Side-chain changes in a minibinder against a DUF4143 domain-containing protein

The target is a DUF4143 domain-containing protein from Bacteroidota.

Target sequence: MQGRTCCCLTIMEYLSYLEDSHLLHFVPKFDYSQRKQLVNPRKVYAIDTGLVNVNSASFTDDSGRLLENMVYLHLRRQYKDIFYFSGKGECDFVAFHKGNMQVAIQVCYHLNADNLDRELNGMVEALDFFNCAEGLLVTHAQRDEFEKAGKRITVLPAHEYLI

Starting minibinder: GALVLNKKEMRKLNKILYKDMEEIVQMMDPNGVSLNKDGTVFFKDEKVEKEFFEKAEKRKKDLIKEVFKLLKEVAEEHHHH

This is the structural model for those sequences.
Amino acid sequence: MQGRTCCCLTIMEYLSYLEDSHLLHFVPKFDYSQRKQLVNPRKVYAIDTGLVNVNSASFTDDSGRLLENMVYLHLRRQYKDIFYFSGKGECDFVAFHKGNMQVAIQVCYHLNADNLDRELNGMVEALDFFNCAEGLLVTHAQRDEFEKAGKRITVLPAHEYLI
Amino acid sequence: GALVLNKKEMRKLNKILYKDMEEIVQMMDPNGVSLNKDGTVFFKDEKVEKEFFEKAEKRKKDLIKEVFKLLKEVAEEHHHH
């Protein structure tokens, strides 16, 4: 018969309703193939960092996670389509405008001899995957510039990026 | 880095969301709203939908606390000890 529901709500739309509360946001893994969106892996960021500290002391107490969250909150004001990249290495954020990659950002609280290669290699892999020449690495207080495999990676302190 | 929920953990999140939607629907007139097994809620009209979200809004803080509890458990499992 002709009786049809005009309005419905899916679990994914209900999750989006929670994101509209400005308390939590979920960033999907980048993949050209979207096979099962309901269960695809997602990074979790808090929209209000004060709530994260109160409700998740064991979850988000480290400064690196807080810095990454602050970078996300800043980045989401500029771009709607944000993913994380994961291949052999990782890149925290890749952001798009109208299907075109605009920026790749890695967050690392403090670059040192133990992590530098991992951080740069993850950036290079992401930039190569998206056929981009430049990337940004946000730190707590370090400024630098690296060139690797034809890619230019600019290191900025957080206070310069977040303005 | 940031906490990443894998597929198993996303299923746990979806169960929390489903249970909350189910509890809201149970408080409403069954002639106006129904919940499918796949987690889809159907509303008879816009007035019923508005009633659902009014109830959801009153419950939102508690739901977010439950989601945070899951995230805390996941974070503890992901840390190496």

All structures and changes in binding described here are computed predictions, not measurements.

The first variant puts leucine in place of the binder's Phe53 and valine in place of Leu71, both in its second helix, for a predicted gain. Leu53 loses the target's Leu9 and only grazes Tyr17, while Val71 keeps the target's Leu24 and Phe59 and trades Val44 for Phe26. Neither mutation can be credited alone. Both are carried forward in the parent sequence, the best design so far.

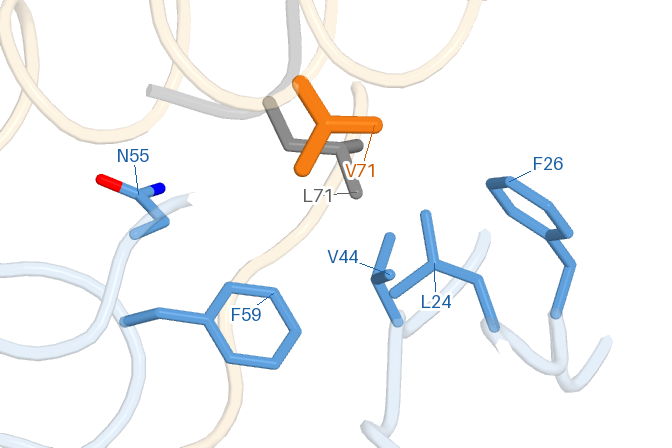
Valine in place of Leu71 near the target's Leu24, Phe26, Val44 and Phe59, with the old side chain gray, the new one orange and target residues blue. Each close-up shows one of several predicted models, with close polar atoms joined by dashes; the text follows the consensus of the predictions, so the two can differ.

Isoleucine in place of both Leu13 and Leu63, with glutamine in place of Ala56, brings a large predicted loss. In the first helix, Ile13 gives up the target's Leu15 and scarcely reaches Phe26. In the second, Ile63 leaves the target's Tyr14 and Leu18, and Gln56 loses Tyr17. Branching near the backbone may cost the isoleucines the reach that leucine has.

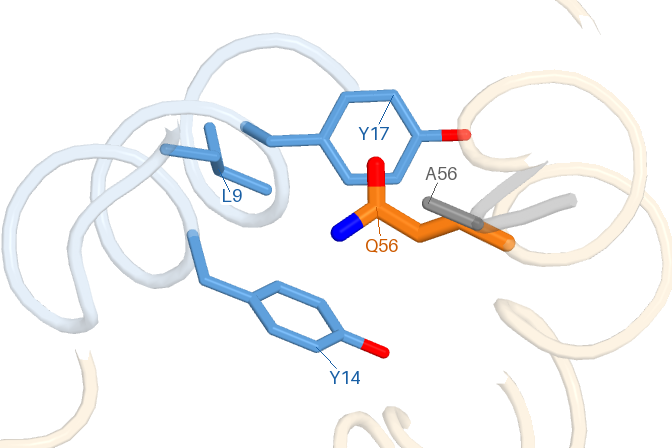
Glutamine in place of Ala56, with the target's Leu9, Tyr14 and Tyr17.

With isoleucine in place of Glu49, glutamine in place of Glu57 and glutamate in place of Ile64, predicted binding is essentially unchanged, and the parent stays. These second-helix mutations remove a salt bridge to the target's Arg4 and packing on its Leu23, suggesting that neither is essential. Gln57 preserves the hydrogen bonds to the target's Tyr17, which an amide can make without a charge.

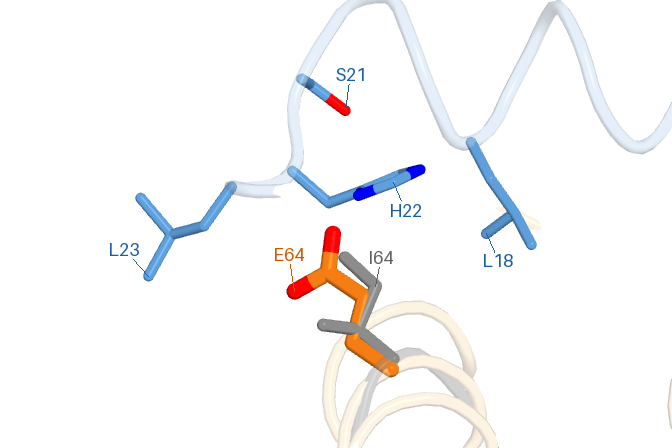
Glutamate in place of Ile64, with the target's Leu18, Ser21, His22 and Leu23.

A variant with asparagine in place of Gly1, valine in place of Asp20 and tyrosine in place of Phe42 shows a large predicted loss. Asn1 retains the terminal backbone hydrogen bond to the target's Arg65, and Tyr42, in a strand, still lies against the target's Cys8. Val20, in the first helix, cannot hydrogen-bond to the target's Tyr14 as aspartate does. That may contribute, as may second-helix contacts lost at the target's Tyr14 and Tyr17.

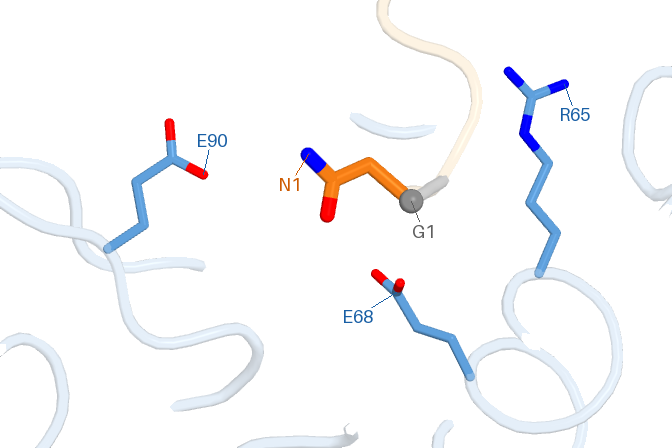
Asparagine in place of Gly1, with the target's Arg65, Glu68 and Glu90.

Glutamine in place of Leu5, valine in place of Met21 and glutamate in place of Phe68 produce a large predicted loss, with no reliable model of the complex. In the parent, Leu5 in the N-terminal loop rests on the target's Val44, Met21 in the first helix on Ile11 and Tyr14, and Phe68 in the second on Leu24. Polar or shorter side chains probably cover these nonpolar surfaces poorly.

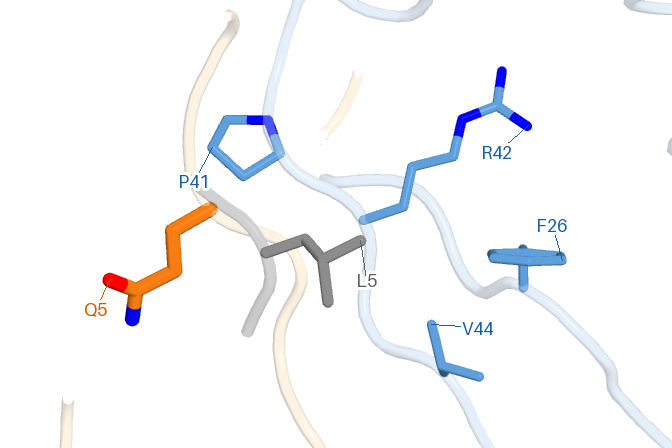
Glutamine in place of Leu5, with the target's Phe26, Pro41, Arg42 and Val44.

Lysine in place of Leu5 and methionine in place of Phe43 also give a large predicted loss and an uncertain binding position. The parent's Phe43 pairs its strand backbone with the target's Cys7 and covers Cys7, Cys8 and Leu9. A flexible methionine may replace that ring badly, or a charge may be unwelcome beside the target's Val44.

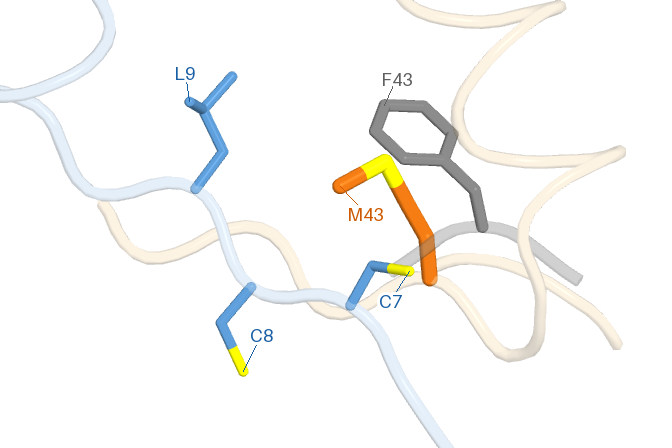
Methionine in place of Phe43, with the target's Cys7, Cys8 and Leu9.

Proline in place of Leu3, glutamate in place of Lys7 and phenylalanine in place of Leu53 yield a predicted gain, and all enter the parent sequence. Pro3 keeps the backbone hydrogen bond to the target's Val44 and the contact with Phe59, perhaps while stiffening the loop. Glu7, in the first helix, meets the target's Val39 instead of Asn40 and Pro41. The restored Phe53 spreads over the target's Met1, Leu9, Tyr14 and Tyr17, which hints that the earlier gain owed more to Val71.

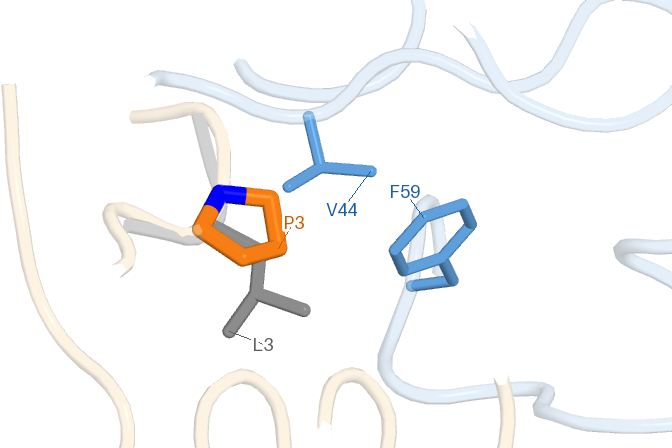
Proline in place of Leu3, with the target's Val44 and Phe59.

Glutamate in place of Ala2 with methionine in place of Leu17 leads to a large predicted loss. Met17 keeps its first-helix contacts and adds the target's Leu18. Glu2 exchanges the target's Lys43 for Arg65, and the neighbouring Gly1 and Pro3 lose their backbone hydrogen bonds. The larger side chain may dislodge the terminus, though methionine could share the blame.

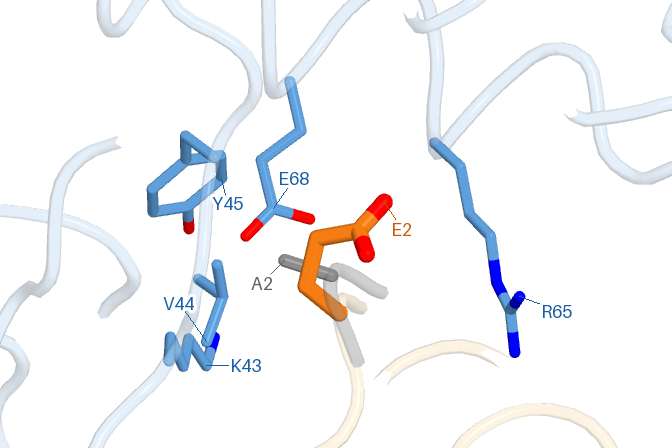
Glutamate in place of Ala2, with the target's Lys43, Val44, Tyr45, Arg65 and Glu68.

For histidine in place of Arg11 and isoleucine in place of Leu17, both in the first helix, the result is a predicted loss. His11 touches the target's Val39 as arginine does. Ile17 holds the target's Ile11 and Tyr14 but misses Leu15, so shape may matter here as well as hydrophobicity.

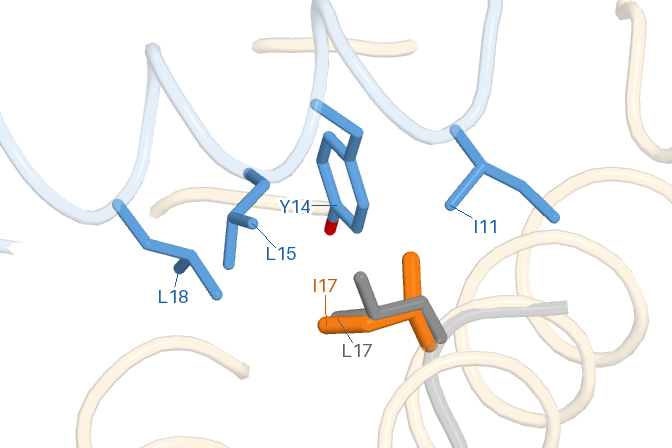
Isoleucine in place of Leu17, with the target's Ile11, Tyr14, Leu15 and Leu18.

Isoleucine in place of Met21 and leucine in place of both Val41 and Asp45 cause a large predicted loss, leaving the complex poorly defined. In the parent, Met21 lies on the target's Leu9 and Tyr14, Val41 pairs its strand backbone with Leu9, and Asp45, in a loop, brushes Cys7. Any of the mutations could disturb this end of the interface.

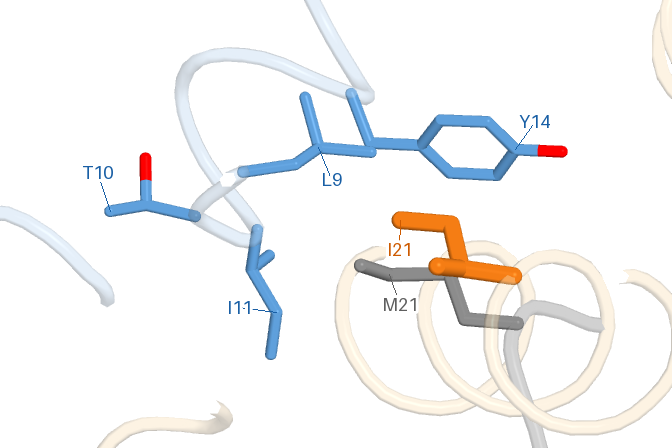
Isoleucine in place of Met21, laid onto the parent's pose, with the target's Leu9, Thr10, Ile11 and Tyr14.

Glutamine in place of His78, near the end of the second helix, gives a predicted gain and joins the parent sequence. Both side chains make only glancing contact with the target's Arg65, so the contacts do not explain the improvement.

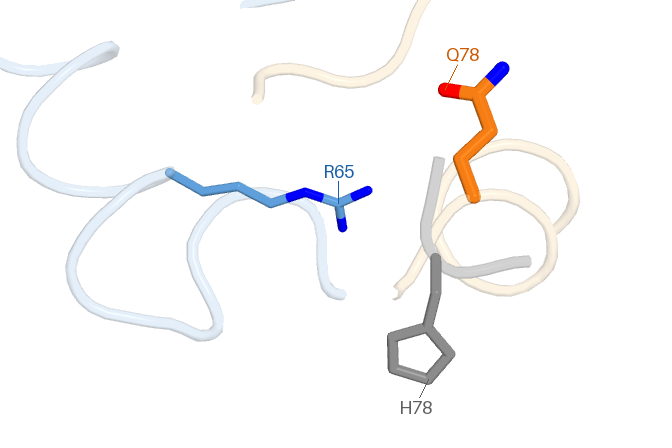
Glutamine in place of His78, with the target's Arg65.

A variant with isoleucine in place of Leu5 and phenylalanine in place of Val41 registers a predicted loss. Both positions keep their backbone hydrogen bonds, to the target's Arg42 and Leu9 respectively. Ile5 still touches the target's Val44 but no longer Phe26, a possible cause, although the bulk of Phe41 may also matter.

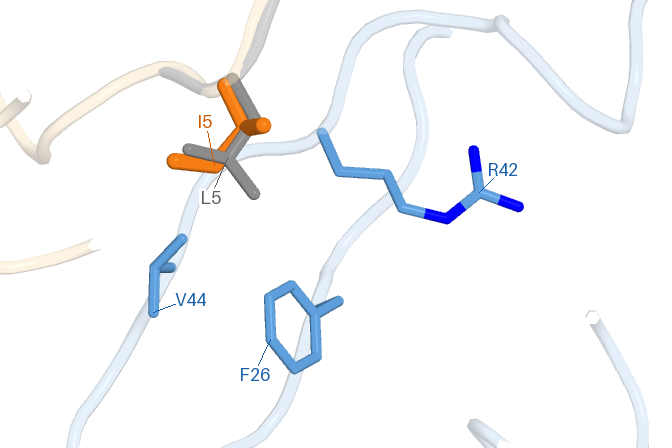
Isoleucine in place of Leu5, with the target's Phe26, Arg42 and Val44.

Alanine in place of Gly39, methionine in place of Phe53 and isoleucine in place of Lys72 leave predicted binding about level, so none is retained. Ala39 adds strand pairing and packing with the target's Ile11, and Ile72, in the second helix, reaches the target's Ser56 and Phe59. Met53 keeps the target's Tyr17 but loses Leu9, and several first-helix contacts lapse. These changes may cancel.

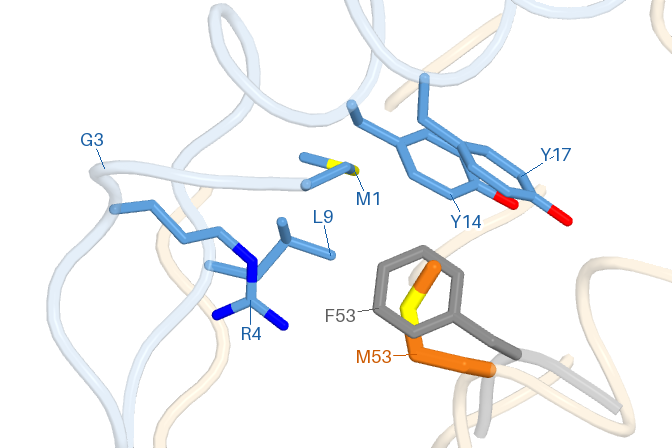
Methionine in place of Phe53, with the target's Met1, Leu9, Tyr14 and Tyr17.

Tyrosine in place of Leu13 is enough for a large predicted loss. The ring keeps the target's Leu15 and adds Phe26, but the binder's Leu5 loses Phe26, and its Met10 and Arg11 leave the target's Val39. The bulkier residue seems to make its new contact by displacing its neighbours.

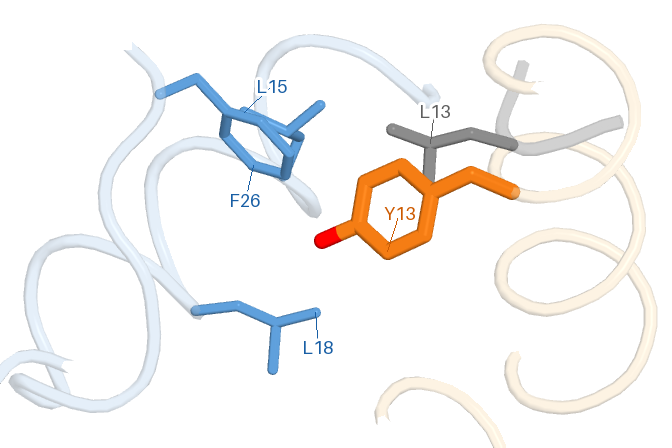
Tyrosine in place of Leu13, with the target's Leu15, Leu18 and Phe26.

Glutamine in place of Met10, asparagine in place of Asp38 and glycine in place of Ala75 incur a large predicted loss. In the first helix, polar Gln10 abandons the target's Val39 and Arg42. Gly75 has no methyl group to offer the target's Phe59 and may weaken the second helix. Asn38, in a loop, stays marginal to the target's Ile11, making the other mutations likelier causes.

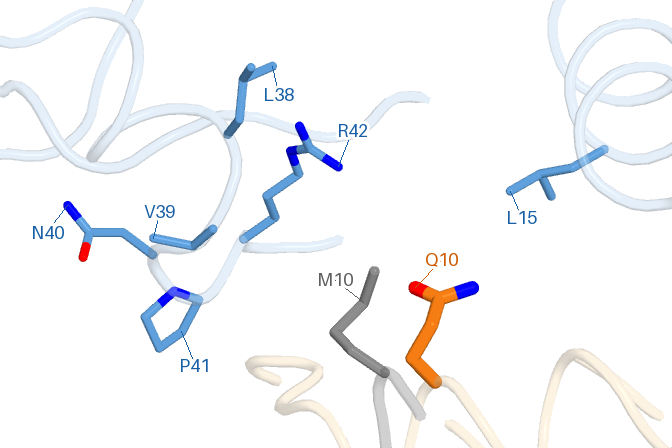
Glutamine in place of Met10, with the target's Leu15, Leu38, Val39 and Arg42.

Tyrosine in place of Glu49 makes no appreciable difference to predicted binding and is not kept. Glutamate skims the target's Cys6 and tyrosine skims Cys7. As with isoleucine earlier, this peripheral position appears tolerant.

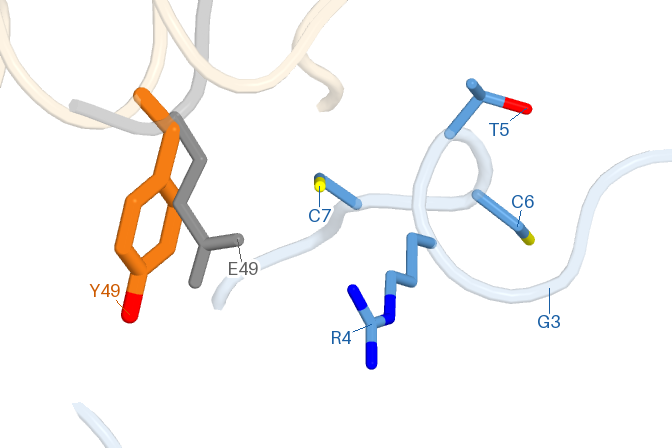
Tyrosine in place of Glu49, with the target's Arg4, Thr5, Cys6 and Cys7.

With glutamine in place of Met21 and glutamate in place of Ala56, there is a large predicted loss and no dependable placement of the binder. The parent's Met21 covers the target's Leu9, Ile11 and Tyr14, and its Ala56 sits against Tyr14 and Tyr17. Polar groups probably suit this patch poorly, and glutamate may also crowd the tyrosines.

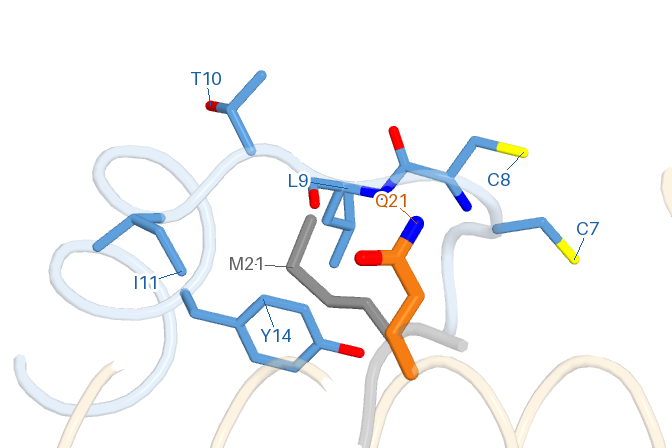
Glutamine in place of Met21, with the target's Leu9, Thr10, Ile11 and Tyr14.

The best design overall has proline in place of Leu3, glutamate in place of Lys7, valine in place of Leu71 and glutamine in place of His78, with Phe53 restored. It shows a large predicted gain over the start, and its interface is modelled with confidence.

Final sequence: GAPVLNEKEMRKLNKILYKDMEEIVQMMDPNGVSLNKDGTVFFKDEKVEKEFFEKAEKRKKDLIKEVFKLVKEVAEEQHHH

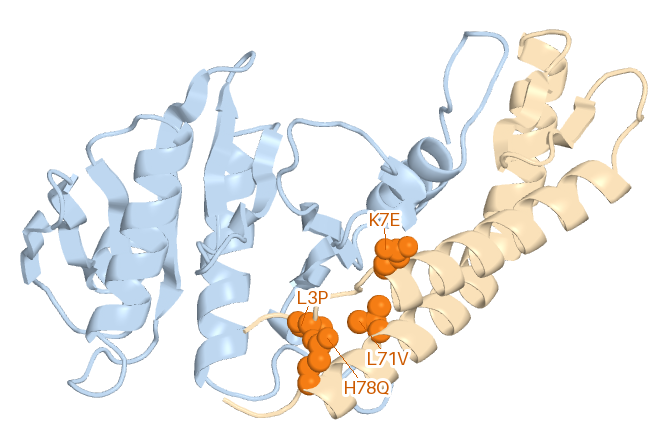
The final complex, with the target pale blue, the binder pale orange and side chains that differ from the start as orange spheres.

The predictions favor a binder that pairs its backbone with the target at both ends of the interface and fills the space between with closely fitting nonpolar side chains. Binder positions 3 and 5 pair with the target's Val44 and Arg42, and positions 41 and 43 with its Leu9 and Cys7. Around the target's Leu9, Ile11, Tyr14 and Tyr17, the favored binder residues are a long, unbranched Met21, a small Ala56, aromatic Phe43 and Phe53, and hydrogen-bonding side chains at 20 and 57. Leucines at binder positions 5, 13, 17 and 63 suit the surface formed by the target's Leu15, Leu18, Phe26 and Val44. The binder's Met10 covers the target's Val39, while Phe68, Val71 and Ala75 gather around the target's Phe59. Glutamine is preferred to histidine at 78, and position 49 is permissive.

The predictions argue against polar residues at the nonpolar contacts, isoleucine at those leucine positions, and extra bulk at binder positions 2, 13, 41 and 56. Of these cautions, only the one against tyrosine at 13 rests on an isolated mutation, and the rest are inferred from combinations.